Student: The target is the bacterial nickel import ATP-binding protein NikE: MYLLELKGIFKSYRRGGLFGTRERISVLKDIHLGLEEGACVGLLGRSGCGKSTLGRIALNLEPPDAGQVFYQGRRLETLNREAYREYRRNAQVVFQNSQGATNPRLTAGEIIAEPILNFENPEKKALRRRVDELLERVGLASADAEKSPRQFSGGELQRICIARAIALSPRLIVLDEAVSSLDMLIQARIIDLLLELQRELKMTYLFISHDIRVLLKVSDRLVVMHDGRLVEQSLDMEAVDGFTHPMFTRLLEAILPPTPARVN

The starting nanobody is: QVQLVESGGGVVQPGRSLRLSCAASGFIDDSFVAGWYRQAPGKQRELVASIRLLKGKTNYADSVKGRFTISRDNSKNTMYLQMNSLKPEDTAVYYCATKILIDYTITRYWGQGTQVTVSS

Co-folded model of the target and the binder:
Amino acid sequence: MYLLELKGIFKSYRRGGLFGTRERISVLKDIHLGLEEGACVGLLGRSGCGKSTLGRIALNLEPPDAGQVFYQGRRLETLNREAYREYRRNAQVVFQNSQGATNPRLTAGEIIAEPILNFENPEKKALRRRVDELLERVGLASADAEKSPRQFSGGELQRICIARAIALSPRLIVLDEAVSSLDMLIQARIIDLLLELQRELKMTYLFISHDIRVLLKVSDRLVVMHDGRLVEQSLDMEAVDGFTHPMFTRLLEAILPPTPARVN
Amino acid sequence: QVQLVESGGGVVQPGRSLRLSCAASGFIDDSFVAGWYRQAPGKQRELVASIRLLKGKTNYADSVKGRFTISRDNSKNTMYLQMNSLKPEDTAVYYCATKILIDYTITRYWGQGTQVTVSS
């Protein structure tokens, strides 16, 4: 059973009408993707291939041009207002740029509290305890609640964004290049945190990245996107070495430095 | 270079247990999945059990579920297969394997194999 299922998804955008000409740029082309409950599905592709658009459609931040999105077997487009609000509560996102994803006028505690205040009306003491618990869950101290975004390293601020994303105990998190801007040591620590949180909170991840090394570590299965299409999907990570699509090989080459020429 | 060495095979009676070990050496830091495969005479090599090296998630062939357990000791770079309630149909050469991203390819490294024979 899928937590979320995309069936026959198409998406295009209009590019500006220079000289009265309108051009539609097709971004997603007949996408079929299921996210199994409790799984991490890795989505691999180059920048500009449609990965982020797919993520936004999965979050219901924008509609597809054709096809349907199902949440727990129900079409998103048929949800009433109350069910839609509950979907918004249960589907959260972590973006690549933590500085751009946080309001610099807010403290870390206020950033983490933001979704709680939007969906609930807790007493001040209860809210403070929840924020403290969330900070500890992501490996930060309660005192960090008073700091502004500028007072954190990039890795620490990403932990704040993760704490915000888990604050409502969501069932789905879209991780949109969530570790790509971090150095290798910090990246490994954030990956460990995300995997620990997934196990503890039984969350489903859509993990979007251009870096196969990350996705090999975190994914339960791998999906490869090229030019708006899903060109490979594995049943598990044991099967990934069976991928034959030429673009998969090129994605591997684009991530790693060239191998020195072989001596014949 | 990566080397995998299996040990612990032997001849046992049905219903008994064996524990296989796979010692890894060389550069294995980028391994993401490891496992045990087996090949009976005249048959194709088949996956028996696998383990995700970071996530710890395990998978088993239906024929061994509940009887076999895969595990890993990171401090020794050693992977194990505990085989309980052995049956004659478990008779095979058992190979450990790991998959590593190296030189723009996902490469599978194999051990040399260890014989397990289950007979009265």
């Amino acid at each position: 059973m899928y937590l979320l299922e995309l069936k026959g998804i198409f998406k295009s955008y209009r590019r500006g009408g220079l000289f009265g000409t309108r051009e539609r740029i097709s971004v997603l082309k007949d996408i079929h993707l299921g996210l199994e409950e409790g799984a991490c599905v890795g989505l691999l592709g180059r920048s500009g291939c449609g990965k982020s658009t797919l993520g936004r459609i999965a979050l219901n931040l924008e509609p597809p041009d054709a096809g349907q999105v199902f949440y727990q077997g129900r079409r998103l487009e048929t949800l009433n207002r109350e069910a839609y609000r509950e979907y918004r509560r249960n589907a959260q996102v972590v973006f690549q740029n933590s500085q751009g994803a946080t309001n610099p006028r807010l403290t870390a505690g206020e950033i983490i509290a933001e979704p709680i205040l939007n969906f609930e009306n807790p007493e001040k003491k209860a809210l403070r305890r929840r924020v403290d618990e969330l900070l500890e869950r992501v490996g930060l101290a309660s005192a960090d609640a008073e700091k502004s975004p500028r007072q954190f390293s990039g890795g620490e601020l990403q932990r704040i964004c993760i704490a915000r994303a888990i604050a409502l105990s969501p069932r789905l998190i879209v991780l949109d290049e969530a570790v790509s801007s971090l150095d290798m040591l910090i990246q490994a620590r954030i990956i460990d945190l995300l995997l620990e949180l997934q196990r503890e909170l039984k969350m489903t991840y859509l993990f979007i990245s251009h870096d196969i090394r990350v996705l090999l570590k975190v994914s339960d299965r791998l999906v490869v996107m090229h030019d708006g299409r899903l060109v490979e999907q594995s049943l598990d990570m044991e099967a990934v070495d069976g991928f034959t699509h030429p673009m998969f090989t090129r994605l591997l080459e684009a991530i790693l430095p060239p191998t020195p020429a072989r001596v014949n | 270079q990566v080397q995998l060495v299996e040990s612990g095979g032997g001849v046992v009676q049905p219903g008994r247990s064996l524990r296989l070990s796979c010692a890894a050496s060389g550069f294995i830091d980028d391994s993401f999945v490891a496992g045990w495969y087996r090949q009976a005479p005249g048959k194709q090599r088949e996956l028996v059990a696998s383990i995700r090296l970071l996530k710890g998630k395990t998978n088993y062939a239906d024929s061994v579920k509940g009887r076999f357990t895969i595990s890993r000791d990171n401090s020794k770079n050693t992977m194990y297969l505990q085989m309980n309630s052995l049956k004659p149909e478990d008779t095979a050469v058992y190979y450990c394997a790991t998959k590593i991203l190296i030189d723009y390819t996902i490469t599978r490294y194999w051990g040399q194999g260890t014989q397990v024979t289950v007979s009265s």

Tutor: All structures and outcomes here are computed, not measured.

Student: Take Arg52→Lys, Lys99→Tyr and Tyr104→Gly in the binder. Arg52 hydrogen-bonds to the target backbone at Leu216, Lys217 and Ser219, Lys99 pairs with target Asp241, and Tyr104 lies along target Glu253 and Leu256 through Thr259. Is binding diminished?

Tutor: No, predicted binding is about the same, and the starting design remains the parent. Lys52 rests against target Asp220 and Met237, Tyr99 keeps a backbone bond to target Glu238, and Gly104 only grazes the target. The lost contacts may be dispensable, or the substitutions may offset one another.

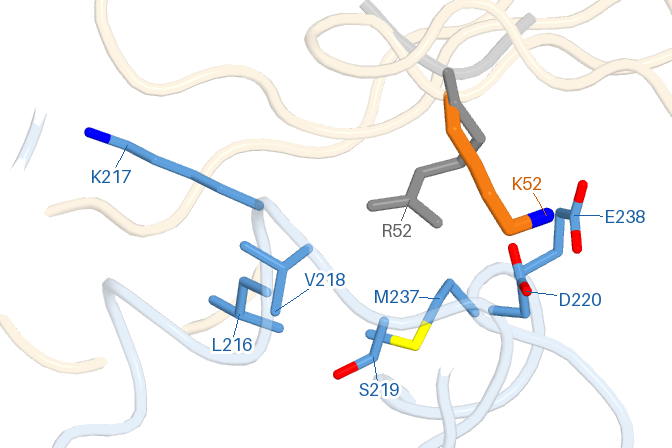
Arg52→Lys near target Leu216, Asp220 and Met237, with the old side chain gray, the new one orange and target residues blue. The close-ups each come from a single predicted structure, whose polar contacts are dashed; the description keeps to bonds found in a majority of the models.

Student: Val33 touches target Glu238, Leu54 touches target Leu195 and Lys217, and Ile106 touches target Val240 and Asp241. Do Val33→Lys, Leu54→Lys and Ile106→His make a weaker or stronger partner?

Tutor: Far weaker, the prediction suggests, with no reliable placement on the target. Replacing three hydrophobic contacts with charged or polar groups probably spoils the packing.

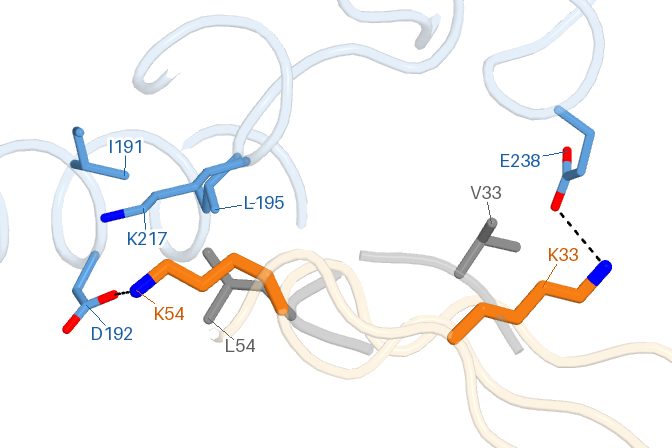
Leu54→Lys and Val33→Lys with target Leu195, Lys217 and Glu238.

Student: Phe32 rests on target Leu216, and Arg108 forms a salt bridge with target Asp241. Give a verdict on Phe32→Val with Arg108→Gln: tighter, looser or the same?

Tutor: Looser, as modelled. Val32 touches target Leu216 and Met237, while Gln108 hardly reaches Asp241. Losing the aromatic ring, the salt bridge or both could be responsible.

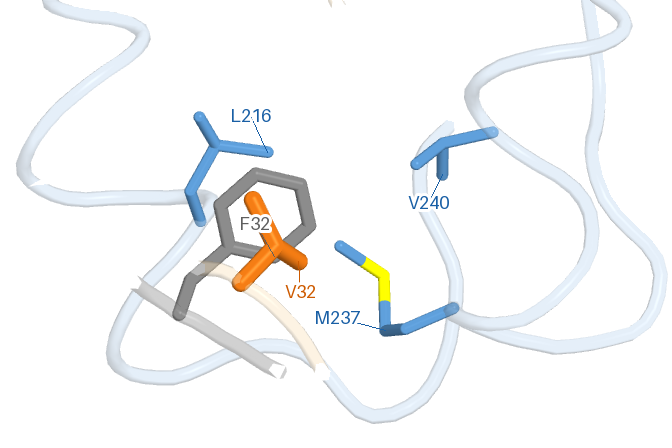
Phe32→Val with target Leu216, Met237 and Val240.

Student: Leu101 contacts target Arg213, Leu216 and Leu256, while Thr105 has no stable contact. Does the variant with Leu101→Tyr and Thr105→Arg bind more tightly than the parent?

Tutor: Yes, it is predicted to, and it becomes the parent. Tyr101, in the CDR3 loop, spans target Ile212, Arg213, Leu216, Leu252 and Ile255, and hydrogen-bonds to the Leu252 backbone. A large ring with a polar tip plausibly suits this mostly hydrophobic patch. Arg105 only brushes Leu252, though its contribution cannot be separated.

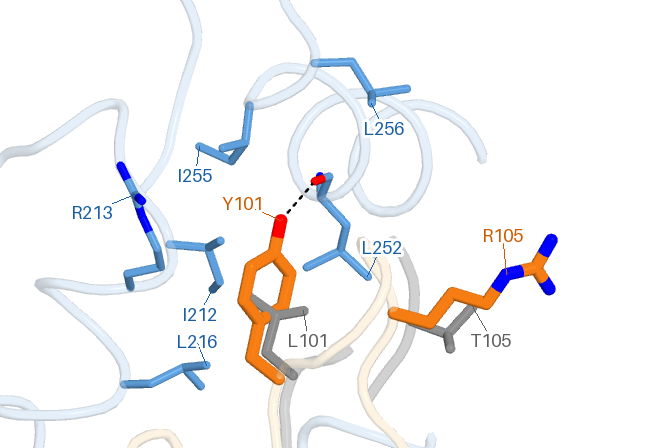
Leu101→Tyr and Thr105→Arg with target Ile212, Leu216, Leu252 and Ile255.

Student: Tyr101 occupies that patch, and Ile106 now touches target Leu216, Phe248 and Leu252. Is binding diminished by Tyr101→His with Ile106→Thr?

Tutor: Yes, greatly diminished in the prediction, and no dependable arrangement emerges. Smaller, more polar side chains probably cover this hydrophobic surface poorly.

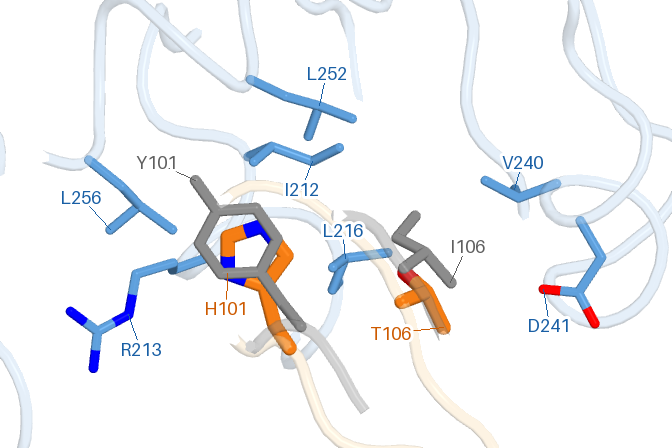
Tyr101→His and Ile106→Thr with target Ile212, Leu216 and Leu252.

Student: Consider Asp29→Glu, Arg52→His and Tyr104→His. Asp29 has no lasting contact, Arg52 bonds to the target backbone at Leu216 and Ser219, and Tyr104 touches target Glu253 and Leu256. Is this a weaker or stronger partner?

Tutor: Stronger, it appears from the model, so all three carry forward. His52 keeps the Leu216 bond and lies against target Lys217 and Met237. His104 bonds to the target backbone at Glu253 and Ile255, while Glu29 stays unengaged. Target Glu238 trades hydrogen bonds with binder Ser50 and Asn59 for one with framework Tyr37, and meets binder Leu47. The more compact histidines may let the binder settle better.

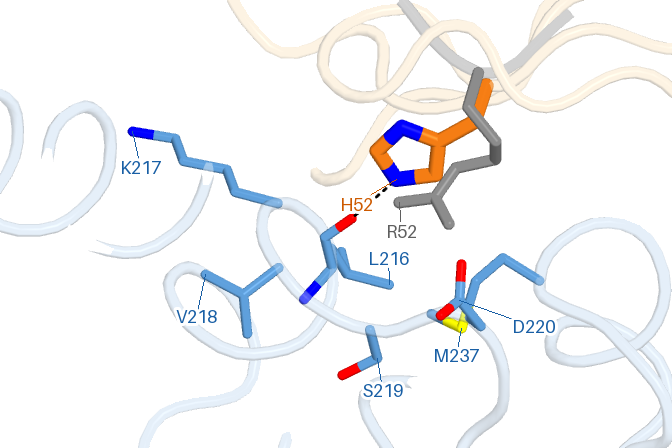
Arg52→His with target Leu216, Lys217 and Met237.

Student: His104 makes those backbone bonds, Thr107 has no regular partner, and Arg108 still pairs with target Asp241. What is the verdict on His104→Leu, Thr107→Arg and Arg108→Ile: tighter, looser or the same?

Tutor: Tighter, by prediction, and this is the new parent. Leu104 sits against target Glu253 and Ile255, Arg107 makes no stable contact, and Ile108 merely skims Asp241. With hydrogen bonds and a salt bridge gone, these contacts do not explain the gain.

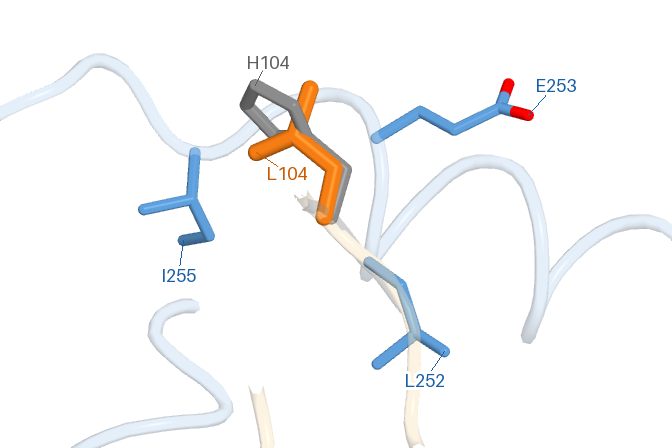
His104→Leu with target Leu252, Glu253 and Ile255.

Student: Lys55 touches target Leu195, bonds to the Val218 backbone and pairs with Asp220. Leu104 sits as just described, and Ile106 meets target Asp241, Phe248 and Leu252. Do Lys55→Trp, Leu104→His and Ile106→Gln give tighter binding than the parent?

Tutor: No; computed binding is much weaker, and the binder's position is uncertain. Tryptophan cannot supply lysine's salt bridge, and glutamine brings a polar amide to a hydrophobic contact. Either could matter, as could the reversal at 104.

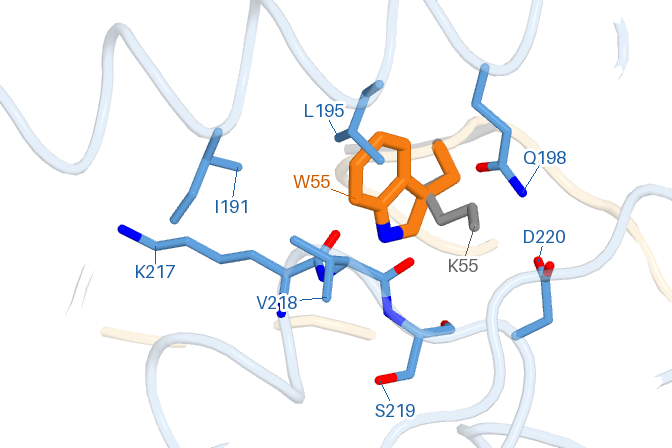
Lys55→Trp, overlaid on the parent's pose, with target Leu195, Val218 and Asp220.

Student: Tyr101 and Ile106 both contact target Leu252, and Arg105 now pairs with target Glu253. Is binding diminished with Tyr101→Ala, Arg105→Tyr and Ile106→Leu?

Tutor: Yes, sharply diminished in the model, and the binder shifts. Ala101 reaches only target Arg213, Tyr105 touches target Leu251 without the salt bridge, and Leu106 misses target Phe248. Vacating the space that Tyr101 fills is a likely contributor.

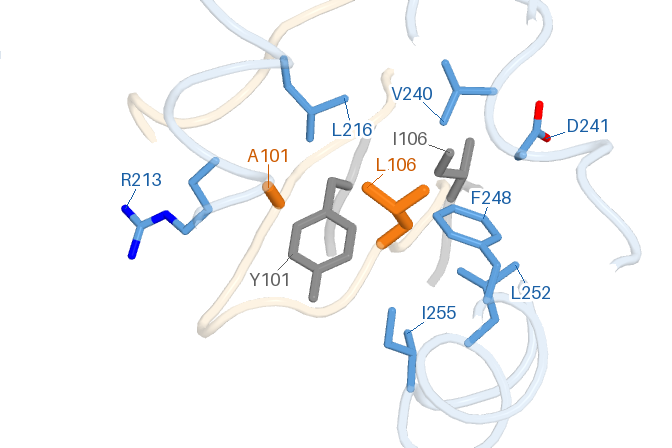
Ile106→Leu and Tyr101→Ala with target Arg213, Phe248 and Leu252.

Student: His52 bonds to target Leu216, Leu104 touches target Glu253 and Ile255, and Ile108 skims target Asp241. Do His52→Arg, Leu104→Tyr and Ile108→Asp make a weaker or stronger partner?

Tutor: Much weaker, by prediction, although Arg52 gains a salt bridge with target Asp220 and Tyr104 adds target Leu256. Asp108 lies near Asp241, suggesting repulsion, and binder Tyr37 and Leu47 lose target Glu238. A new salt bridge need not improve the whole interface.

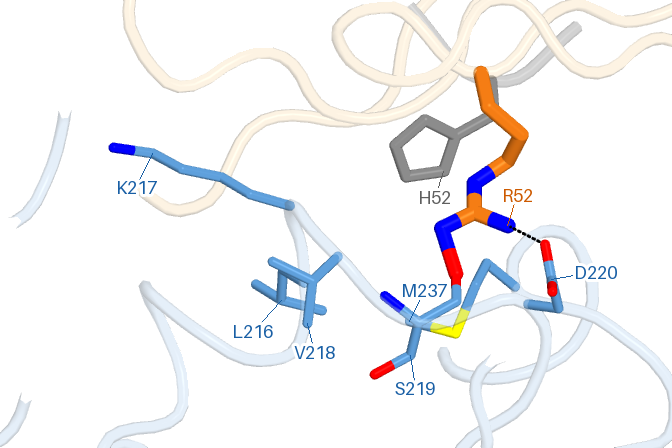
His52→Arg with target Leu216, Ser219 and Asp220.

Student: His52 and Leu54 both touch target Lys217, Leu54 also covers target Leu195, and Arg105 pairs with target Glu253. Your verdict on His52→Glu, Leu54→Tyr and Arg105→Tyr: tighter, looser or the same?

Tutor: Far looser, as computed. Glu52 bonds to the target's Met237 backbone but sits near its negative Asp220. Tyr54 loses Leu195, and Tyr105 gives up the salt bridge. Repulsion and lost contacts probably combine.

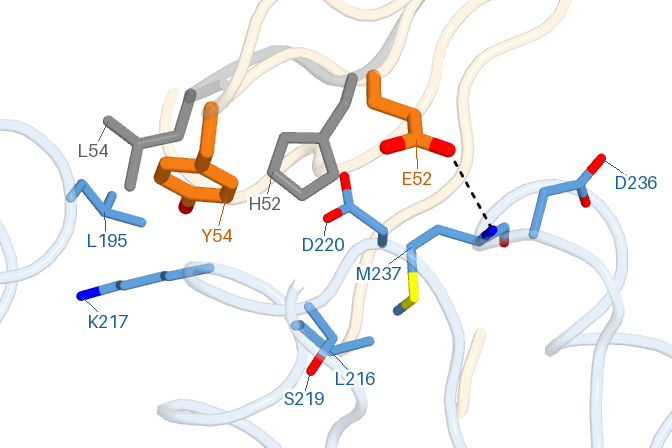
His52→Glu and Leu54→Tyr with target Leu195, Lys217, Asp220 and Met237.

Student: Val33 meets target Met237 and Glu238, Lys55 pairs with target Asp220, and Leu104 touches target Glu253 and Ile255. With Val33→Arg, Lys55→Trp and Leu104→Phe, is binding tighter than the parent's?

Tutor: No; it is expected to be far weaker, with no trustworthy docking. All three side chains grow, so crowding is plausible, and the charge at 55 disappears again.

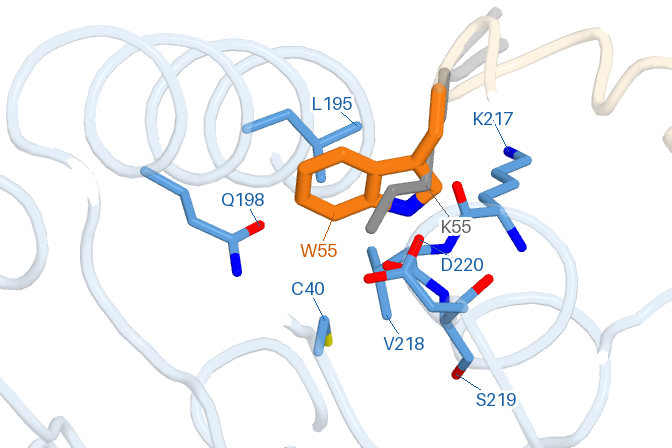
Lys55→Trp, placed on the parent's pose, with target Leu195, Gln198 and Asp220.

Student: Return to His52 at target Leu216, Leu54 at target Leu195, and Arg105 at target Glu253. Is binding diminished by His52→Trp, Leu54→Glu and Arg105→Met?

Tutor: Yes, predicted binding falls steeply, and the model settles on no clear complex. Tryptophan may be too bulky, glutamate may suit Leu195 poorly, and methionine cannot form a salt bridge.

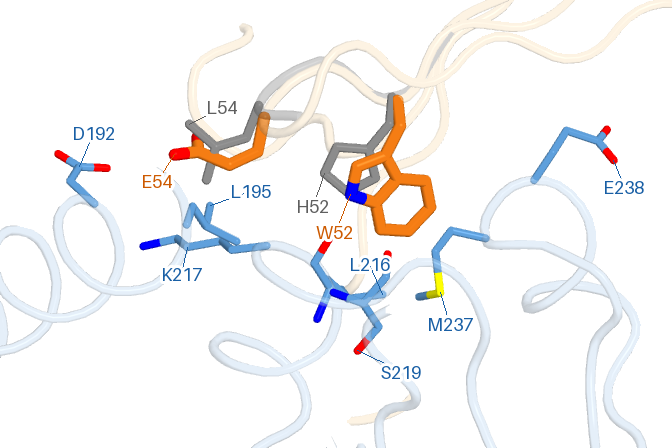
His52→Trp and Leu54→Glu, overlaid on the parent's pose, with target Leu195, Lys217 and Met237.

Student: Phe32 touches target Leu216 and Val240, Tyr101 bonds to target Leu252, and Leu104 meets target Glu253 and Ile255. Do Phe32→Met, Tyr101→Phe and Leu104→Val make a weaker or stronger partner?

Tutor: Far weaker, it appears from the prediction. Phe101 keeps most ring contacts but loses the Leu252 backbone bond and Ile255. Met32 exchanges target Val240 for Met237, Val104 exchanges target Ile255 for Leu256, and Ile106 leaves target Phe248 and Leu252. This suggests the tyrosine hydroxyl matters, although no variant isolates it.

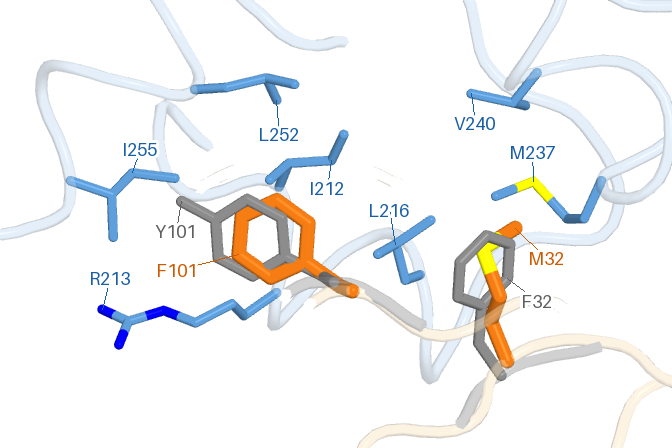
Tyr101→Phe and Phe32→Met with target Leu216, Met237, Leu252 and Ile255.

Student: Which design is best overall?

Tutor: The one carrying Asp29→Glu, Arg52→His, Leu101→Tyr, Tyr104→Leu, Thr105→Arg, Thr107→Arg and Arg108→Ile. It has a confidently modelled interface and is predicted to bind far better than the start.

Its sequence is: QVQLVESGGGVVQPGRSLRLSCAASGFIEDSFVAGWYRQAPGKQRELVASIHLLKGKTNYADSVKGRFTISRDNSKNTMYLQMNSLKPEDTAVYYCATKIYIDLRIRIYWGQGTQVTVSS

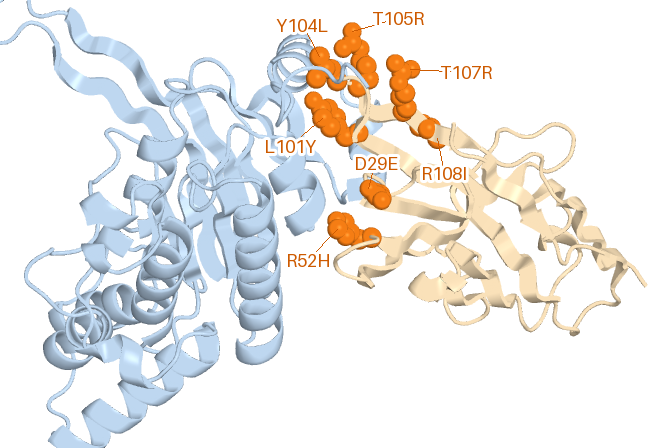
The final complex, with the target pale blue, the binder pale orange and side chains that differ from the start as orange spheres.

Student: What does this target want from a binder?

Tutor: The substitutions come in groups, so individual preferences are inferences. In CDR3, the predictions favor Tyr101, with a ring to cover the target's Ile212, Leu216 and Leu252 and a hydroxyl for backbone bonding. Beside it they favor hydrophobic Ile106 against target Phe248 and, less certainly, Leu104 against target Ile255.

In CDR1 and CDR2, they favor aromatic Phe32 on target Leu216, small Val33 by target Met237, compact His52 bonding to the target backbone, and aliphatic Leu54 on target Leu195. Positive charges complete the interface: binder Lys55 meets target Asp220, Lys99 meets target Glu238 and Asp241, and Arg105 meets target Glu253, though the charge at 99 may be replaceable.

They disfavor shrinking Tyr101, polar residues at 106, charged residues at 33 or 54, tryptophan at 52 or 55, and acidic residues at 52 or 108, next to the target's own aspartates.